# Designing a nanobody against a DUF2158 protein

The target is a small DUF2158 domain-containing protein, and the site is a patch of its strands and neighboring loops. Every structure and outcome here is a computed prediction, plausible but unverified by experiment.

Target sequence: MAKLFKDVEIGEKFVLNNGQQLIRVASIAGQTHNCIAPTCWTRFFIEDDTECLTVEELFERSDITE

Starting nanobody: QVQLQESGGGLVQAGGSLRLSCAASGSSLKNYLMGWYRQAPGKEREQVAGIDLFGDTYYADSVKGRFTISRDNDTVYLQMNSLKPEDTAVYYCAAENYRDVGPDDEPKYWGQGTQVTVSS

Folding the sequences together gives this model.
């Protein structure tokens, strides 16, 4: 199941459709980034209507599919 | 604000092990991405390991299988096994608060660094 980036909370880890993991962050005023990659701390900008999966959904889905 | 202090560096023979510690004060580590960086003389600083808010770990290819990052409430550790002379560097603990991420692609908070020297 997917949700839009605008519904991802600050501090929440999520996955893009290409498999990239990101964390939504709060940025200093005047900055363009809104995410950080946990692997390398590279900053990213993701648009509000971008489709995402949450880590919670992935974790729960893995447990359930057993 | 978090303050970071590294310890555990030193001189070690190739093939040996060291364990670095990074004590954090001023805030809980639960709000931070944590990482270890190193800088050898004449080289750019590089990330060697990271641990995220959920406990997932990340490693540079050059250290995979040899280094292990971990954390408890106030401390982040780097276990370094099978050390090589090319691991010689100053190792820095670094942190980023996900609620106040700065403009640069580098962490906002740094320790003073601890020297690791691996002799052949």
């Amino acid at each position: 199941m997917a949700k839009l980036f605008k519904d991802v909370e600050i501090g929440e880890k999520f996955v893009l459709n290409n498999g990239q993991q990101l964390i939504r962050v709060a940025s200093i005023a005047g900055q363009t980034h809104n995410c950080i990659a946990p692997t390398c701390w590279t900053r990213f900008f993701i648009e509000d209507d971008t489709e995402c999966l949450t880590v919670e959904e992935l974790f729960e889905r893995s447990d359930i599919t057993e | 604000q978090v303050q970071l202090q590294e310890s555990g560096g030193g001189l070690v023979q190739a093939g040996g092990s060291l364990r670095l510690s990074c004590a954090a004060s001023g805030s809980s580590l639960k709000n931070y991405l944590m990482g270890w960086y190193r800088q050898a003389p004449g080289k750019e600083r590089e990330q060697v390991a990271g641990i995220d808010l959920f406990g997932d770990t990340y490693y540079a290819d050059s250290v995979k299988g040899r280094f292990t990052i971990s954390r408890d409430n106030d401390t982040v550790y780097l276990q370094m096994n099978s050390l090589k002379p090319e691991d010689t560097a100053v190792y820095y603990c670094a942190a980023e608060n996900y609620r106040d991420v700065g403009p640069d692609d580098e962490p906002k908070y740094w320790g003073q660094g601890t020297q690791v020297t691996v002799s052949s």

Numbering runs sequentially along each chain, not by an antibody scheme. The target's site mixes nonpolar residues, such as Ile10, Ile23, Val25, Ile36 and Trp41, with polar ones, such as Lys13, Gln21, His33 and Arg43. Each mutant is made from the best sequence so far, the working design, and compared with it.

1. F54H changes Phe54 in CDR2 of the starting nanobody, which has no reliable pose to read contacts from. It would seem that F54H leaves predicted affinity higher, and it is kept. His54 hydrogen-bonds to the backbone of target Gly11 and rests against Lys13. Phenylalanine's ring cannot form that bond, which may explain the gain.

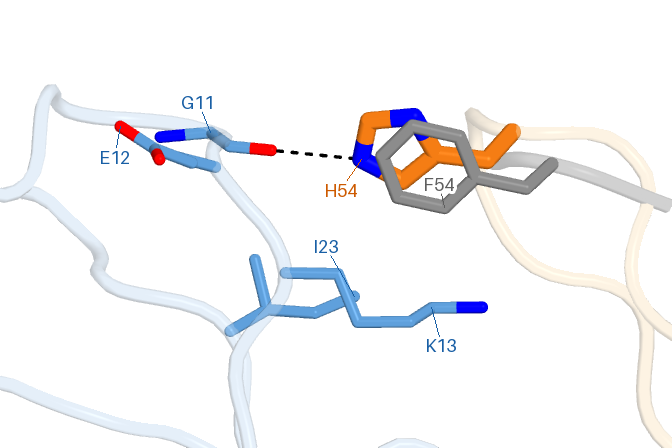
F54H near target Gly11 and Lys13, with the old side chain gray, the new one orange and target residues blue. Dashes in these pictures mark polar contacts in a single prediction; the text follows the consensus of the predictions, so the two can differ.

2. E96D/V101K/D104P changes three CDR3 residues. Glu96 touches target Trp41 and salt-bridges Arg43, Val101 touches Val25 and Arg43 and pairs backbones with Ala26 and Ile28, and Asp104's backbone hydrogen-bonds to Arg43. With these mutations, the nanobody is predicted to bind far more loosely. No dependable pose remains. Lysine near Arg43 could be repelled, but no single mutation can be blamed.

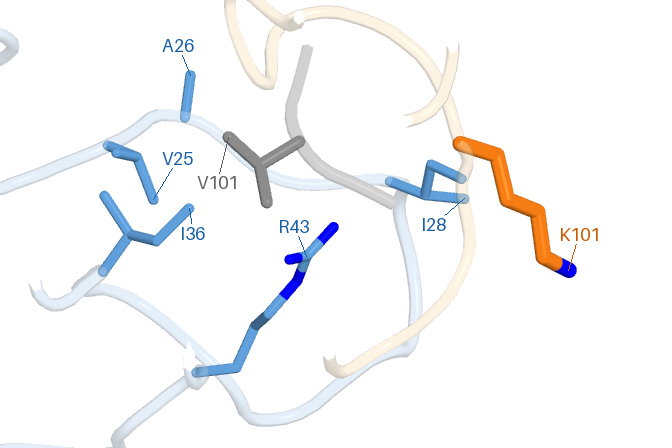
V101K laid onto the earlier pose, near target Val25, Ile36 and Arg43.

3. A95E replaces a CDR3 alanine that only grazes target Trp41. It seems that A95E, placed in the working design, is very unfavorable to predicted binding. The nanobody no longer docks convincingly, perhaps because a long, charged side chain cannot fit here.

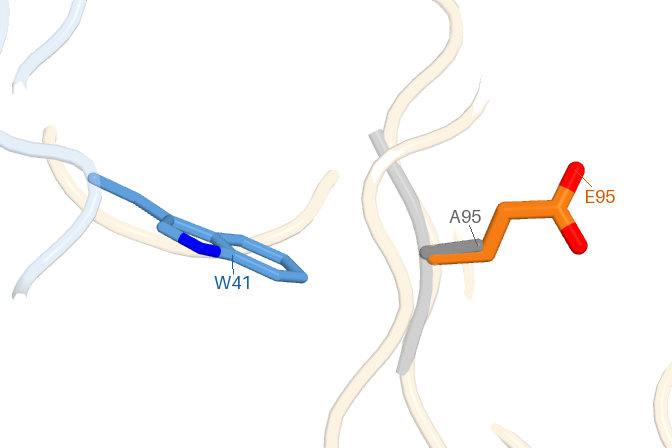
A95E laid onto the earlier pose, near target Trp41.

4. V101Q changes only the valine lying against target Val25 and Arg43. This mutant's modelled grip is much looser than before. Its placement becomes uncertain, which suggests that a flexible, polar amide is a poor substitute beside the nonpolar Val25.

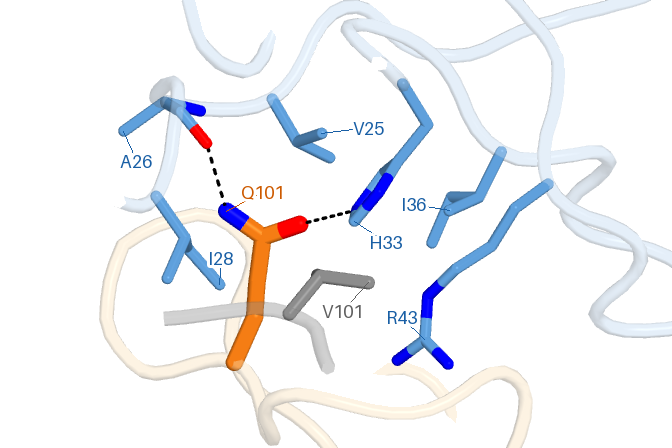
V101Q with target Val25, His33, Ile36 and Arg43.

5. Y98I replaces a CDR3 tyrosine that touches target Ile10 and Gly11 and pairs backbones with Ala26. Y98I appears to leave computed affinity higher, and it joins the working design. Ile98 keeps the backbone bond and now meets Val25, where its compact, branched shape probably fits well. The nanobody's Leu33 also trades target Pro38 for Ile36, and its Val101 gains target His33.

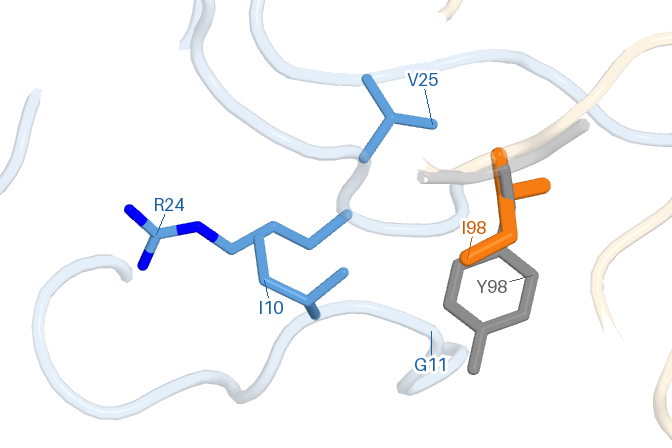
Y98I with target Ile10, Gly11 and Val25.

6. L33Q alters the CDR1 leucine nestled against target Ile36 and Trp41. Once it is made, the nanobody is expected to bind much more loosely. No clear pose emerges. Glutamine is roughly leucine's size, so its polarity is the likely problem on this hydrophobic patch.

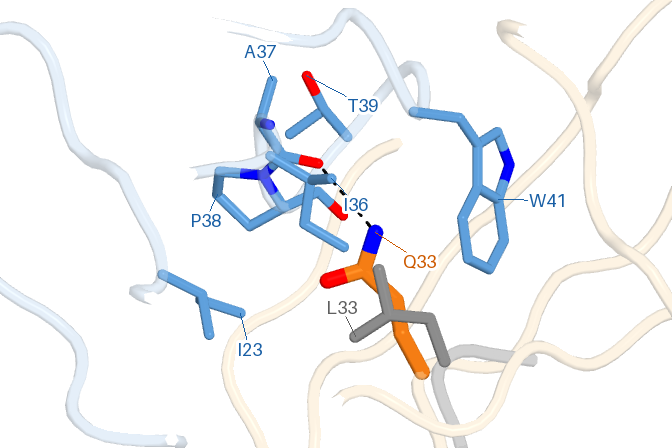
L33Q with target Ile36, Pro38 and Trp41.

7. I98L swaps the isoleucine, which contacts target Val25 and the backbone of Ala26, for its isomer. The swap seems strongly unfavorable to modelled binding. Leu98 touches target Ile23 and Val25, and the nanobody's Leu33 regains Pro38, so the contacts do not explain the drop. Where the side chain branches may matter.

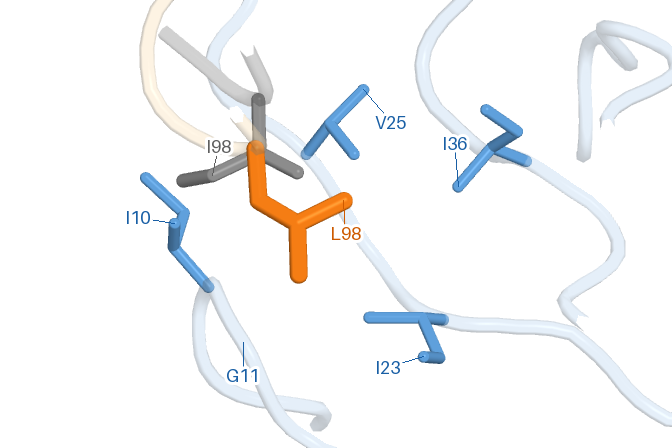
I98L with target Ile23 and Val25.

8. L29I changes a CDR1 leucine with no consistent target contact. The mutant's predicted grip is about as tight as before, and Leu29 stays. Isoleucine makes no lasting contact either, presumably because the position lies outside the interface.

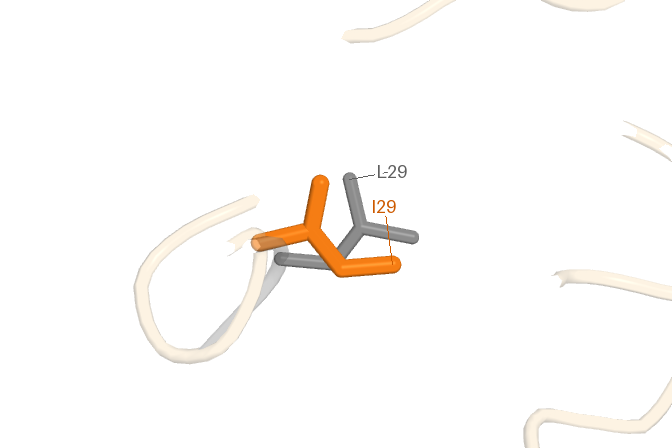
L29I, with no target residue near enough to draw.

9. L33R returns to the leucine beside target Ile36 and Trp41. It would seem that L33R leaves predicted affinity far lower. The nanobody cannot be placed with confidence, and the cost of burying a charge against those nonpolar side chains is a likely cause.

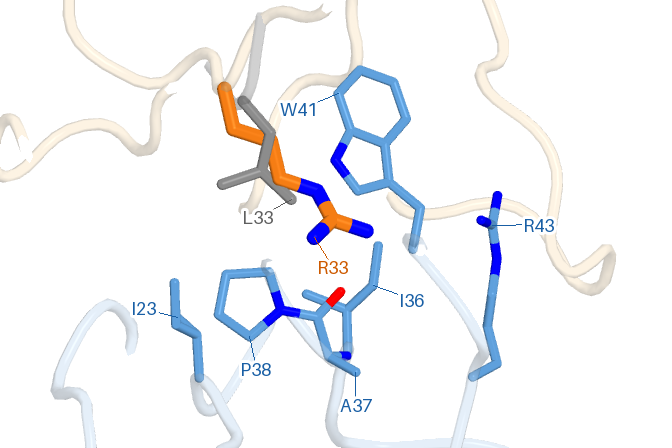
L33R laid onto the earlier pose, near target Ile36, Trp41 and Arg43.

10. L33V shortens the same leucine, which spans target Ile36 and Trp41. With valine there, the nanobody is computed to bind far more loosely. Val33 reaches only Trp41, and the nanobody's Val101 loses both its packing and its backbone bond with target His33. Position 33 apparently needs reach as well as nonpolar character.

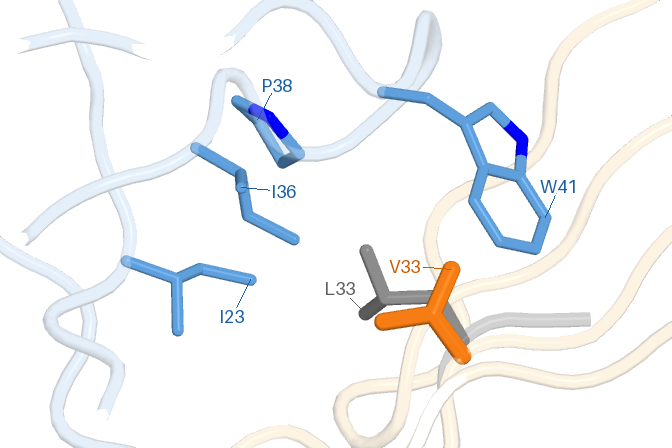
L33V with target Ile36 and Trp41.

11. I98G removes the side chain that leans on target Val25, beside the backbone bond to Ala26. In the working design, this looks highly unfavorable to predicted binding. There is no trustworthy pose. Glycine offers nothing to pack with and may also make CDR3 too flexible.

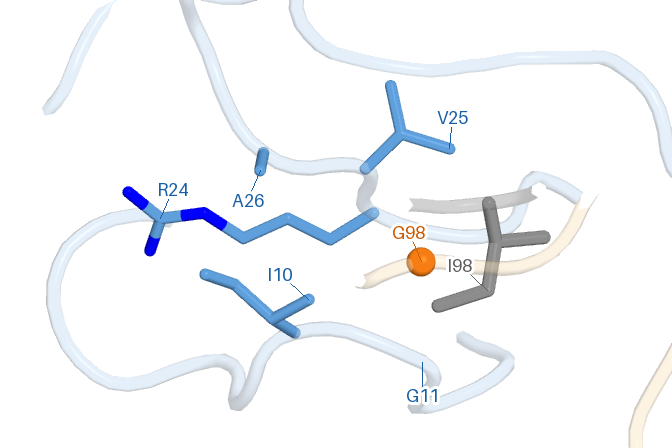
I98G with target Val25 and Ala26.

12. D56T replaces the CDR2 aspartate that forms a salt bridge with target Lys13. The mutant's expected grip is looser than before. Thr56 still hydrogen-bonds to Lys13, but a neutral hydroxyl probably cannot match the charge pair. The nanobody's Val101 also loses its backbone bond to target His33.

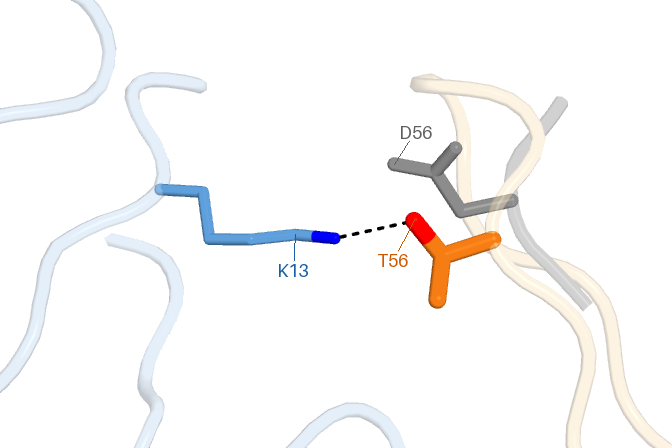
D56T with target Lys13.

13. R99L changes a CDR3 arginine resting on target Ile10. It would seem that R99L leaves modelled affinity about where it was, so Arg99 stays. Leu99 only brushes target Ile10, Ala26 and Ile28, suggesting a peripheral position where the charge adds little.

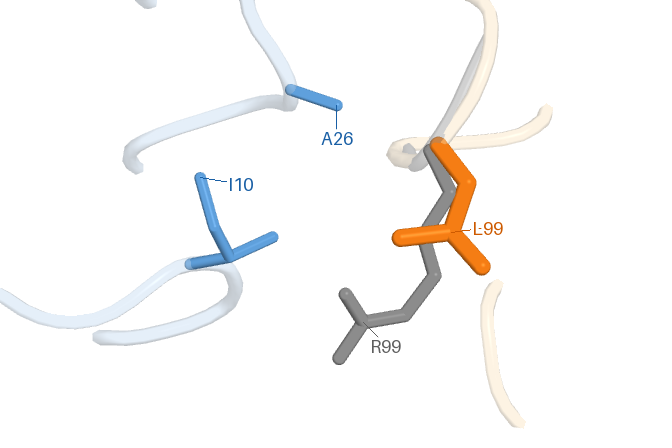
R99L with target Ile10 and Ala26.

14. V101H replaces the valine that now touches target Val25, His33 and Arg43, its backbone bonded to His33. The nanobody is predicted to bind much as before, and the mutation is not kept. His101 contacts target Val25, Ile28, His33 and Ile36 and hydrogen-bonds with Ala26, Gln31 and His33. The nanobody's Ile98 and Arg99 gain target Ile10 and Ala26, respectively, while its Leu33 trades Ile36 for Pro38. Gains and losses may simply cancel.

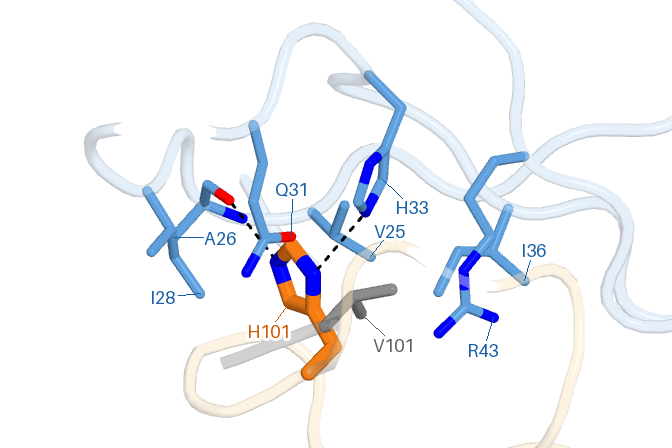
V101H with target Val25, Ala26, Gln31 and His33.

15. D100Y/V101L/K108D alters three CDR3 residues. Asp100 touches target Ile28, Val101 touches Val25, His33 and Arg43, and Lys108 has no stable partner on the target. The combination seems favorable to predicted binding, and all three mutations are carried forward. Tyr100 stays on Ile28, Leu101 adds Ile36, and Asp108 salt-bridges Arg43. The nanobody's Tyr37 and Glu96 also gain target Trp41 and Ile36, respectively. Fuller packing and the new charge pair could both help, but their shares cannot be separated.

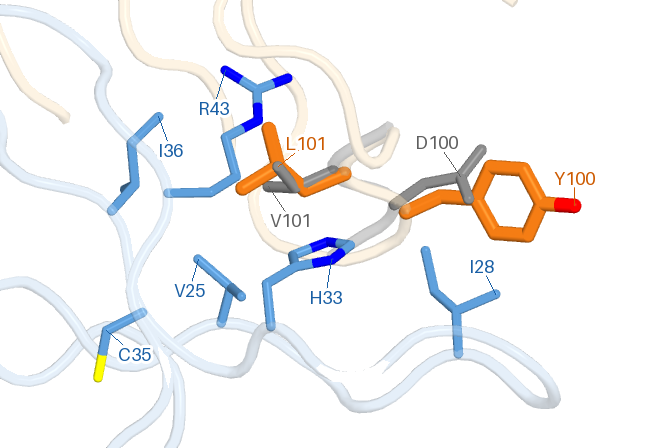
V101L and D100Y with target Val25, Ile28, Ile36 and Arg43.

16. R99N revisits the arginine lying against target Ile10. The mutant's computed grip is neither clearly tighter nor looser, so Arg99 remains. Asn99 skims target Ile10 and Ala26, and the nanobody's Leu33 picks up Pro38. With charged, nonpolar and polar residues faring alike, this position looks tolerant.

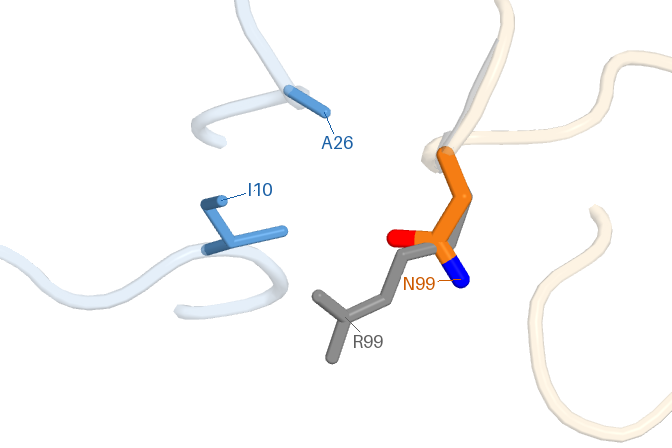
R99N with target Ile10 and Ala26.

17. H54F/Y58H/L101V spans CDR2 and CDR3. His54 engages target Gly11 and Lys13, Tyr58 hydrogen-bonds to Lys13 and Gln21 and lies on Pro38 and Thr39, and Leu101 touches Val25, His33, Ile36 and Arg43. Together, these mutations appear to leave predicted affinity far lower. The pose is no longer well defined. Undoing F54H plausibly contributes, though the other two mutations may also matter.

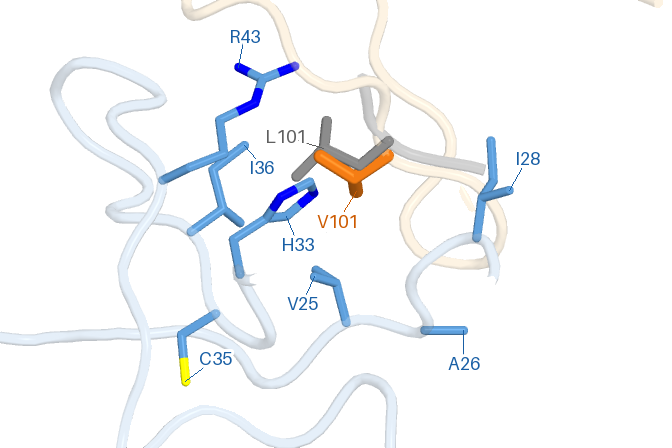
L101V with target Val25, His33, Ile36 and Arg43.

The best design overall is mutant 15, which carries F54H/Y98I/D100Y/V101L/K108D. It is predicted to bind far better than the starting nanobody, with moderate confidence in its modelled interface.

Final sequence: QVQLQESGGGLVQAGGSLRLSCAASGSSLKNYLMGWYRQAPGKEREQVAGIDLHGDTYYADSVKGRFTISRDNDTVYLQMNSLKPEDTAVYYCAAENIRYLGPDDEPDYWGQGTQVTVSS

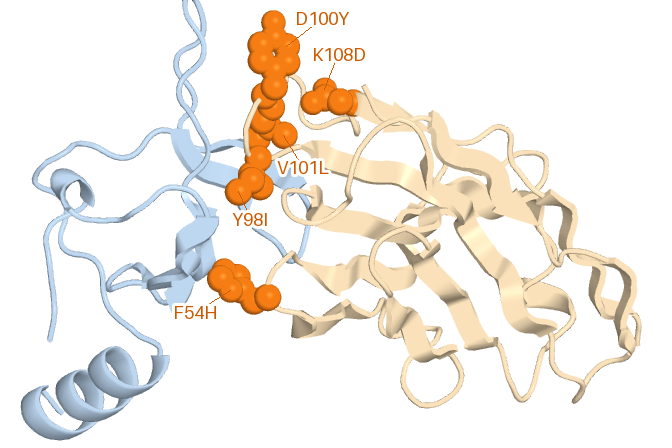
The final complex, with the target pale blue, the nanobody pale orange and side chains that differ from the start as orange spheres.

For this target, the predictions favor well-fitted nonpolar side chains over its Val25, Ile36 and Trp41. On the nanobody, that means leucine at 33 and isoleucine at 98, where even close relatives fare much worse. Position 101 accepts valine, histidine or, alongside other mutations, leucine. Positions 29 and 99 tolerate the changes tried.

Around that core, the predictions favor acidic and hydrogen-bonding partners for two positive target residues. Lys13 is met by the nanobody's Asp52, Asp56 and Tyr58, with His54 bonding to the nearby backbone of target Gly11. Arg43 is met by the nanobody's Glu96, Asp108 and CDR3 backbone. Of these polar positions, only 54 and 56 are tested alone. The changes to avoid, as predicted, are glutamine, arginine or valine at 33, leucine or glycine at 98, glutamine at 101, glutamate at 95 and trading the charge at 56 for threonine.